The binder covers a patch of Cannabis sativa beta-glucosidase where helices, strands and a loop meet, a largely nonpolar surface with a few charged side chains. The binder is a nanobody, numbered sequentially along its chain rather than by an antibody scheme. All structures here are models, and the effects on binding estimated from them have not been tested by experiment.

Target sequence: MKETCFEKFGEKVKHWITFNEPHIFSTQGYDLGLEAPGRCTFCKAGSSATEPYIVAHNLLLSHATAANIYTKNYKPKQKGSIGISLDVTWYEPASNSTADVEATKRAQDFQLGWFLDPLIFGDYPKSMKERVKKRLPVFSKFEASLVKGSLDFVGINHYTTYYAWNRTVALNDTLQDSGALTIRK

Starting nanobody, the initial running best: QVQLVESGGGLVQAGGSLRLACIASGRTDSLDLMAWFRQAPGKEREFVAAIILQIGAAYYGESVKGRFTISRDNAKNTVYLQMNRLKPEDTAVYFCAALKIFTARFPRADYQDFWGQGTQVTVSS

A model of the two together, with the target as the first chain:
């Protein structure tokens, strides 16, 4: 699909965005069930414990594949650029406690780092790997090399900042996996 | 069109602390990210830390994670590097760098748009 678009529109389109706001897509569609396709643990279909992580992993690989194809096969002639646009909710600690400062870093990881760390380092944030464990897909060595640095630019769509503090919960979804409770600042 | 000036380098004993500052001047409203790199004798420039100026998100090289902290003061167009628990291996010239357009390739030295002159940090054993 993306390669067909590069072929047919590449002389007119010079700046490609592979995905817009993949965190919103993964969470609102597959964790909360508030957007299409409306999947969640308590919805008619879906699993908030696994599906947001699977969807995000596939989005990152699809982005990297499309960006690699563009950079190798089309960019030398068409002289354009390719990137991704990330939605950002930012977090500040509700208190100075070590637990709340660490929880704030986890909230930042589960929002921004989830998509950005693979693009920078080729792997998910350590906090996500530790807390999501086997529910978090793993990049192969080849896949990590493909994802790492797979773009010319990153757009940042900053919406708001929340306070965050530490919490412990039993339910498995992307918010509860972070171990952070948040409130609008 | 952007100039970067580092300060705060010097000689410090192992286990000590140092705070570097980088002041940006010129068209600073065009910058997405500021970063610190370092270069030890005989080695290539190594990524140390970066901060996304609009939101304050910070990233660190593996060798300094947990010991160094990057921070910003946008009103002063200044980025700081707080270096704690310094080791002789941290001895290097520290360079401030900046990017106009944010990319996930920012840890690579060849993707920086602007460089400072560097400041020497020497950690004695």
């Amino acid at each position: 699909m993306k390669e067909t678009c590069f072929e047919k529109f590449g002389e007119k389109v010079k700046h490609w965005i592979t995905f817009n706001e993949p965190h919103i897509f993964s969470t609102q569609g597959y964790d909360l069930g508030l957007e299409a396709p409306g999947r969640c643990t308590f919805c008619k279909a879906g699993s908030s414990a696994t599906e947001p992580y699977i969807v995000a992993h596939n989005l990152l690989l699809s982005h990297a594949t499309a960006a690699n194809i563009y950079t190798k096969n089309y960019k030398p002639k068409q002289k354009g650029s390719i990137g991704i646009s990330l939605d950002v909710t930012w977090y500040e600690p509700a208190s100075n406690s070590t637990a709340d400062v660490e929880a704030t870093k986890r909230a930042q990881d589960f929002q921004l780092g989830w998509f950005l760390d693979p693009l920078i380092f080729g792997d998910y944030p350590k906090s996500m790997k530790e807390r999501v464990k086997k529910r978090l897909p793993v990049f192969s060595k080849f896949e990590a090399s493909l994802v790492k640095g797979s773009l010319d630019f990153v757009g940042i769509n900053h919406y708001t900042t929340y306070y965050a503090w530490n919490r412990t919960v039993a339910l498995n979804d992307t918010l509860q996996d972070s171990g952070a409770l948040t409130i609008r600042k | 069109q952007v100039q970067l000036v580092e300060s705060g380098g010097g000689l410090v004993q192992a286990g000590g602390s140092l705070r570097l500052a980088c002041i940006a001047s010129g068209r600073t409203d065009s910058l997405d990210l500021m970063a610190w790199f370092r270069q030890a004798p005989g080695k290539e420039r190594e990524f140390v830390a970066a901060i996304i100026l609009q939101i304050g998100a910070a990233y660190y090289g593996e060798s300094v994670k947990g010991r160094f902290t990057i921070s910003r003061d946008n009103a002063k167009n200044t980025v700081y590097l707080q270096m704690n628990r310094l080791k002789p291996e941290d001895t290097a010239v520290y360079f401030c760098a900046a990017l106009k357009i944010f990319t996930a390739r920012f840890p690579r030295a060849d993707y920086q748009d602007f460089w400072g002159q560097g400041t020497q940090v020497t950690v004695s054993s």

What happens when the binder takes D29F and F106L? D29, in CDR1, has no lasting target contact, while F106, in CDR3, rests on target I120.

Prediction: The candidate ranks far worse and cannot be placed reliably on the target. Leucine may cover I120 less well than a flat ring does, but the two changes are not separated here.

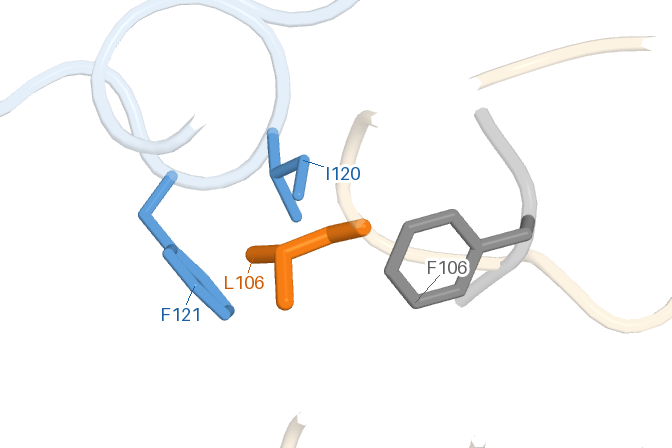
F106L overlaid on the earlier pose near target I120 and F121, with the old side chain gray, the new one orange and target residues blue. Only one of the repeated predictions is pictured each time, with dashes for its possible hydrogen bonds; the text follows the consensus of the predictions, so the two can differ.

How do G56L, Y59I, F106M and P107G fare together? In CDR2, G56 grazes target W90 and Y59 lies against target L116, I120 and F121. F106 and P107 both meet target I120.

Prediction: This is a far poorer predicted binder, with no dependable pose. Three contacts with I120 change at once, and replacing proline with glycine may also loosen CDR3.

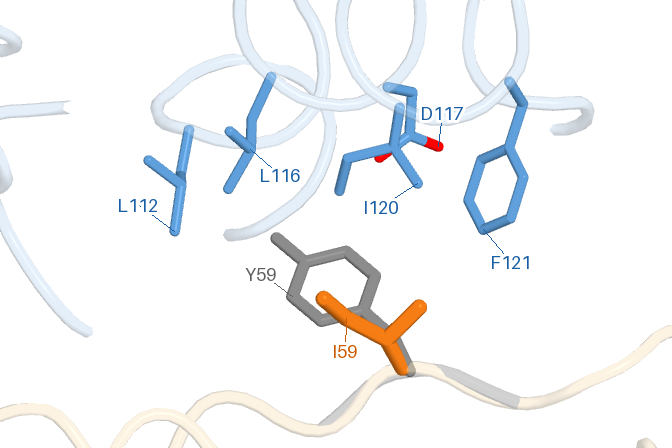
Y59I overlaid on the earlier pose, with target L116, I120 and F121.

What about I52L, I55A, F102V and A104L? In CDR2, I52 brushes target L116, while I55 touches target H158 and makes a backbone hydrogen bond to target W90. In CDR3, F102 contacts target L116, V154 and I156, pairing backbones with V154, and A104 sits against target L119, I120 and L151.

Prediction: By the score it is far inferior, and its placement is uncertain. Two nonpolar side chains shrink while another grows, which could leave gaps beside a crowded spot.

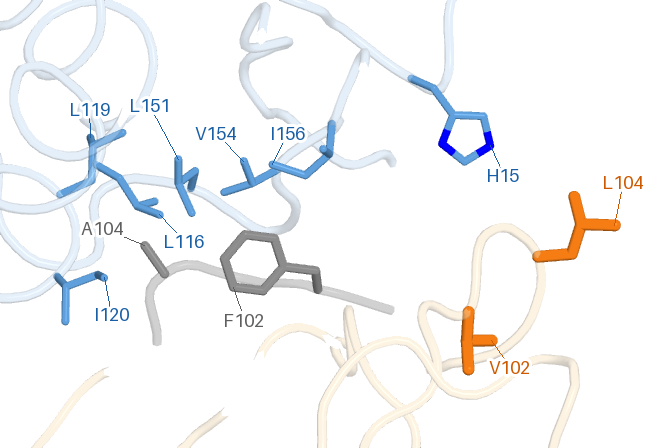
A104L and F102V overlaid on the earlier pose, among target L116, L119, I120 and V154.

Suppose I55A and F102I, at those same contacts, come with T103N and R105K? T103 skims target L151 through V154. R105 forms a salt bridge with target D152 and hydrogen bonds to the backbone of target G149 and L151.

Prediction: The candidate ranks far worse, without a convincing pose. Lysine keeps the charge but lacks arginine's broad array of hydrogen bond donors, one possible cost among four changes.

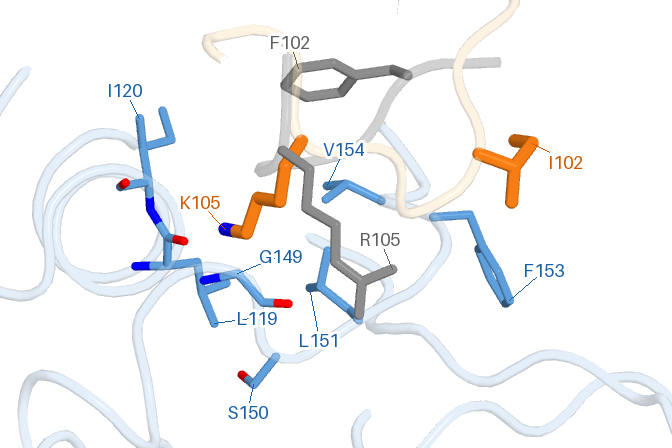
F102I and R105K overlaid on the earlier pose, near target G149, L151 and V154.

What follows from Y59N and F102V? Both original rings touch target L116, with Y59 also reaching target I120 and F121, and F102 target V154 and I156.

Prediction: A far poorer predicted binder results, and the model cannot settle its position. Two much smaller side chains probably cover too little of this nonpolar surface.

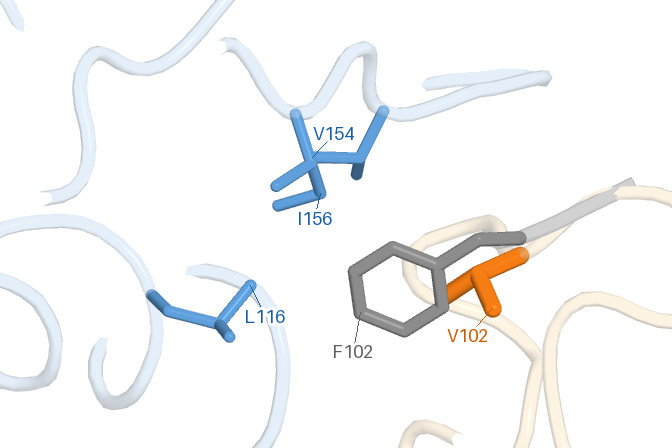
F102V overlaid on the earlier pose, with target L116, V154 and I156.

How does the binder respond to A57G and T103E? A57, in CDR2, rests against target W90, and T103 lightly touches the stretch around target D152.

Prediction: It ranks far worse, with no trustworthy pose. Glycine removes the methyl group that meets W90, and glutamate could be repelled by D152. Either might be responsible.

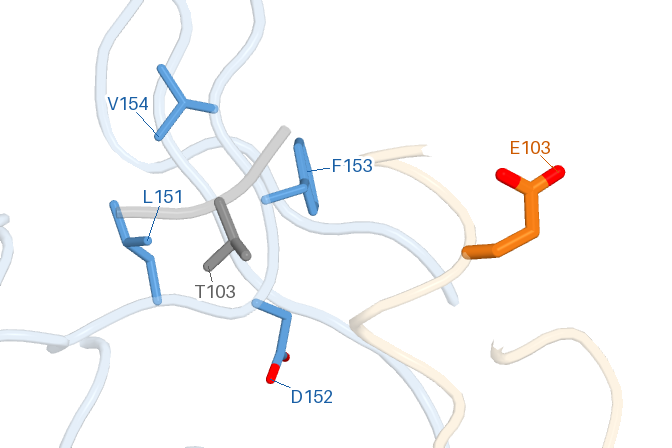
T103E overlaid on the earlier pose, beside target L151 through V154.

What do Y59R and A104P do? Y59 covers target L116, I120 and F121, while A104 meets target L119, I120 and L151.

Prediction: The candidate is a better predicted binder and becomes the running best. R59 gives up L116 but keeps I120 and F121 and gains a salt bridge with target D117. P104 retains alanine's contacts and adds target F153 and V154, although R105 loses its hydrogen bond to L151. The charge pair and the compact, rigid proline may both help.

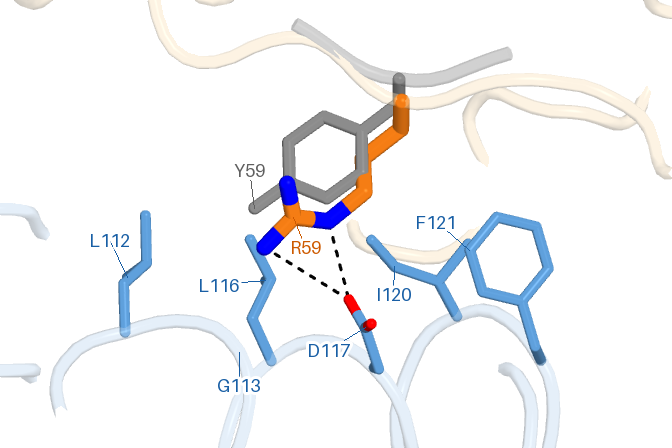
Y59R with target L116, D117, I120 and F121.

With those carried forward, how do I55V and F102M compare? I55 now touches target I156 as well as H158 and hydrogen bonds to target W90. F102 spans target L116, V154 and I156.

Prediction: This candidate is inferior by the score. V55 loses those contacts and meets target Y159 instead. M102 keeps L116, V154 and the backbone pairing but misses I156. Neither residue now covers I156, which may explain the decline.

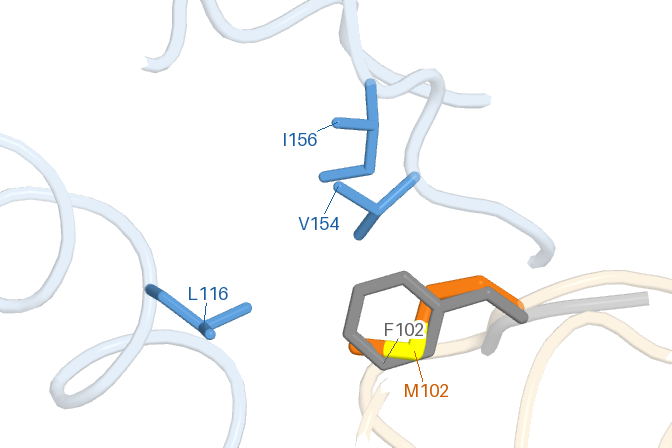
F102M with target L116, V154 and I156.

What is the effect of I55T with R59H? I55 lies by target W90, I156 and H158, and R59 pairs with target D117 while touching I120 and F121.

Prediction: The candidate ranks far worse and finds no reliable placement. Histidine is shorter and mostly uncharged, so it is unlikely to keep the salt bridge, while threonine offers less nonpolar surface than isoleucine.

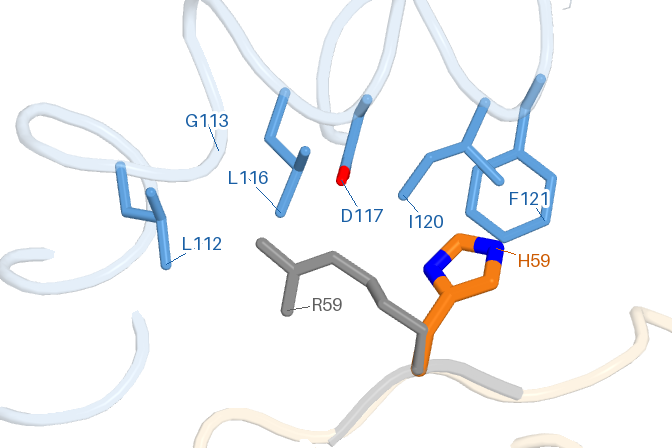
R59H overlaid on the earlier pose, near target D117, I120 and F121.

How do F102L and F106M turn out? F102 lies across target L116, V154 and I156, and F106 leans on target I120.

Prediction: They give a far poorer predicted binder whose pose is unresolved. Both replacements are nonpolar, which suggests that ring shape or size matters at one or both positions.

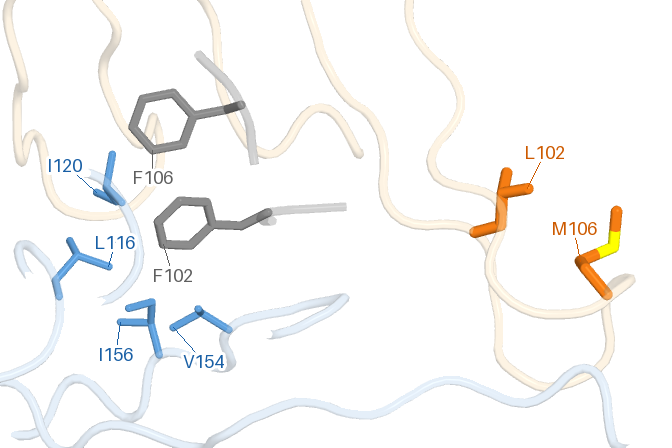
F102L and F106M overlaid on the earlier pose, with target L116, I120, V154 and I156.

And R105Y with F106N? R105 pairs with target D152 and hydrogen bonds to the backbone of target G149 and S150, though it sits near the like charge of target K75. F106 contacts target I120.

Prediction: The score marks it as far inferior, and no pose is well supported. Any relief from K75 is probably outweighed by losing the salt bridge, placing a polar amide by I120, or both.

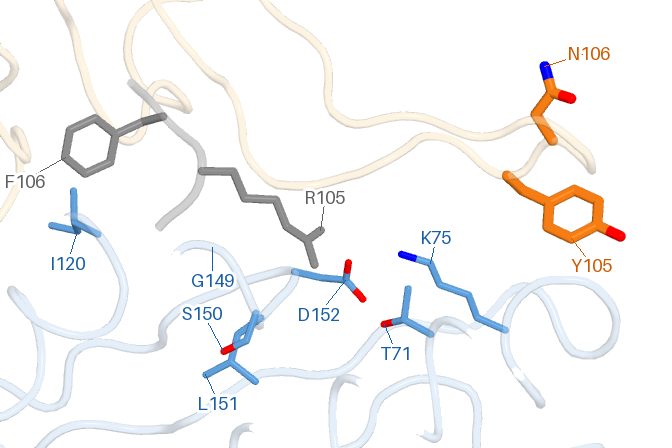
R105Y and F106N overlaid on the earlier pose, near target K75, I120 and D152.

Where do A57P, I101L, F102L and P107T leave the design? A57 meets target W90, I101 grazes target F153, F102 occupies the patch around target V154, and P107 touches target I120.

Prediction: It ranks far worse, with uncertain docking. Adding a proline to CDR2 and removing one from CDR3 could reshape both loops, and the ring at 102 is gone too.

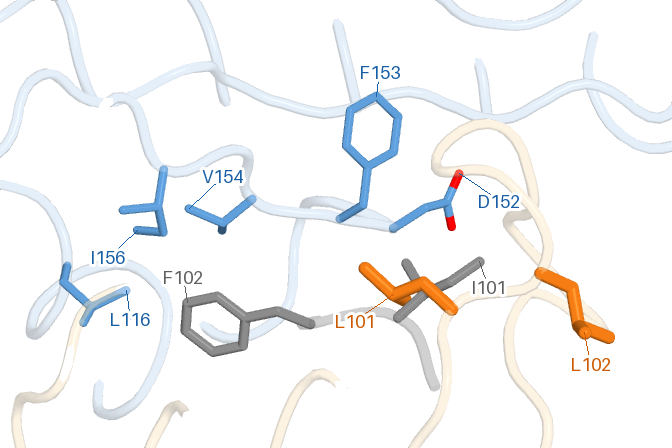
F102L and I101L overlaid on the earlier pose, beside target F153, V154 and I156.

What if R59Y and P104A restore the original residues, alongside D110E and Q112M? R59 pairs with target D117, and P104 contacts target L119, I120, L151, F153 and V154. D110 and Q112, in CDR3, make no regular contact.

Prediction: The candidate is a poorer predicted binder. Y59 regains target L116 but has no salt bridge, A104 reaches only L119 and I120, and E110 and M112 stay clear. T103 loses a hydrogen bond to the backbone of target D152, while I101 gains target F153 and R105 bonds to L151 again. This supports the R59 and P104 pair without separating their contributions.

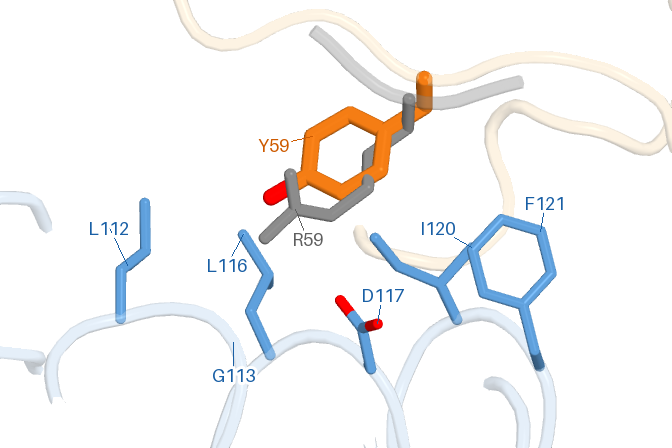
R59Y with target L116, D117, I120 and F121.

How does the set I52S, A57Q, F102R and R105N perform? I52 brushes target L116, A57 meets target W90, F102 covers target L116, V154 and I156, and R105 pairs with target D152.

Prediction: It is far inferior by the score and cannot be positioned with confidence. Polar or charged groups replace three nonpolar ones, and the partner for D152 disappears, so several losses probably add up.

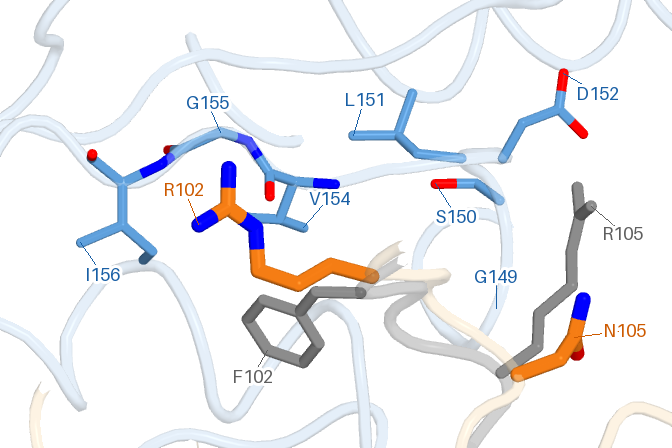
F102R and R105N overlaid on the earlier pose, near target D152, V154 and I156.

What does D29F do alone? D29 still has no lasting contact with the target.

Prediction: The candidate ranks better and becomes the running best. F29 also stays off the target, so contacts do not explain the gain. The result casts suspicion on F106L in the first candidate, although that was built on a different parent.

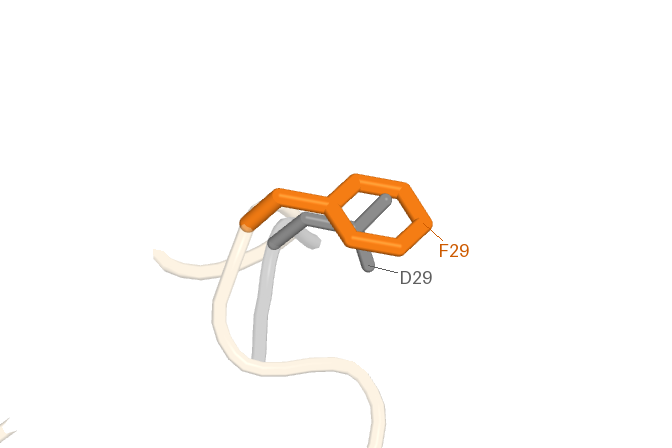
D29F, with no target residue close enough to be drawn.

With F29 kept, what comes of I55T, A57M, F102W and P104M? I55 and A57 both touch target W90, while F102 and P104 sit on the nonpolar patch around target V154.

Prediction: This is a far poorer predicted binder, lacking a credible pose. Three side chains grow and may overfill their sites, while threonine makes position 55 smaller and more polar.

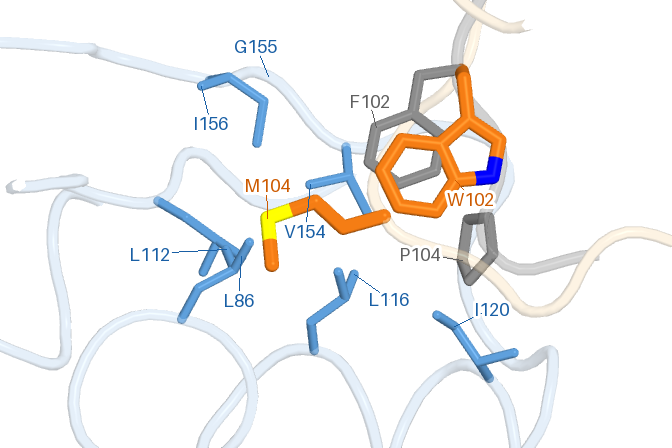
P104M and F102W overlaid on the earlier pose, among target L116, I120, V154 and I156.

How much does P104V matter by itself? P104 nestles among target L119, I120, L151, F153 and V154.

Prediction: The candidate ranks far worse, and the pose shifts. V104 keeps L119, I120 and L151 and gains target G149, but loses F153 and V154, while I55 no longer rests against target W90. Since alanine also held a pose here, valine's branched shape may be a poor fit, beyond any loss of proline's rigidity.

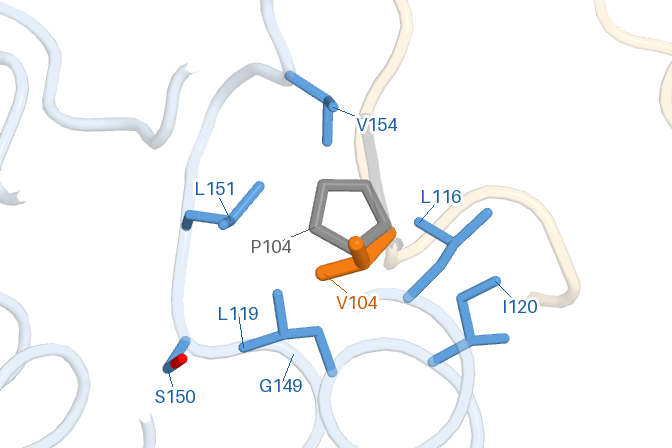
P104V with target L119, I120, G149, L151 and V154.

What results from D32E, P107L, A109P and Q112S? P107 touches target I120, whereas D32 in CDR1 and A109 and Q112 in CDR3 have no persistent contact.

Prediction: The candidate is superior by the score and becomes the running best. L107 reaches target F121 as well as I120, and R105 gains a hydrogen bond to the backbone of target S150. The other three new residues stay off the target. Leucine's longer nonpolar reach is a plausible contributor, but no change is isolated.

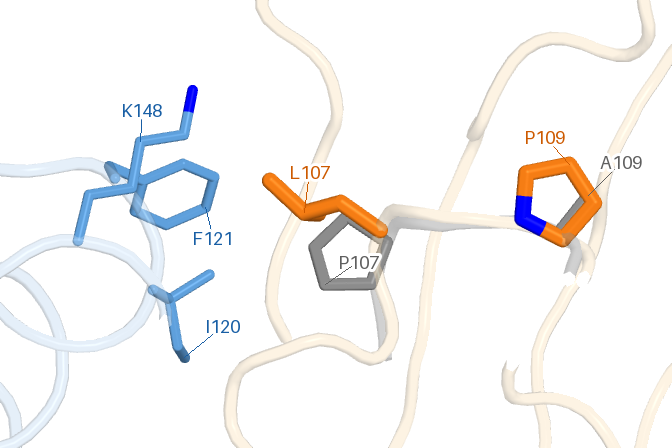
P107L and A109P with target I120, F121 and K148.

That candidate is the best overall, a far better predicted binder than the start, with a confidently modeled interface. It carries D29F, D32E, Y59R, A104P, P107L, A109P and Q112S.

Final sequence: QVQLVESGGGLVQAGGSLRLACIASGRTFSLELMAWFRQAPGKEREFVAAIILQIGAARYGESVKGRFTISRDNAKNTVYLQMNRLKPEDTAVYFCAALKIFTPRFLRPDYSDFWGQGTQVTVSS

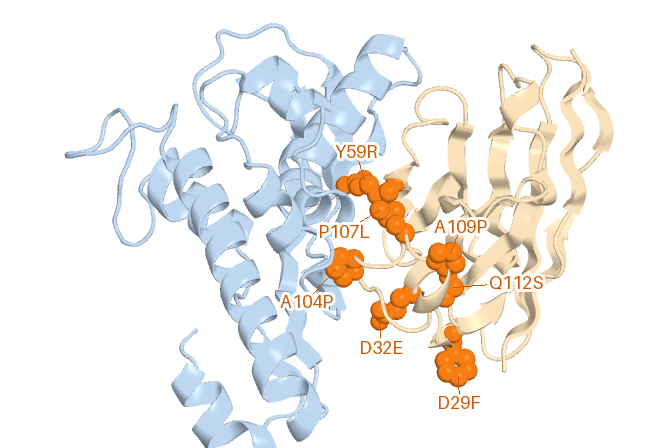
The whole final complex, with the target pale blue, the binder pale orange and side chains that differ from the start as orange spheres.

The predictions favor a closely fitted nonpolar center with a salt bridge on either side. In CDR3, they favor phenylalanine at 102 over target L116, V154 and I156, compact proline at 104, and phenylalanine at 106 and leucine at 107 around target I120. In CDR2, isoleucine at 55 and small alanine at 57 suit target W90. Arginines at 59 and 105 answer target D117 and D152, while T103 hydrogen bonds to the backbone of D152.

The predictions disfavor valine at 104, the only loss traced to a single change. On the weaker evidence of combined changes, they also advise against replacing the rings at 102 and 106, shortening I55, enlarging or removing the side chain at 57, placing an acid beside target D152, or giving up either arginine.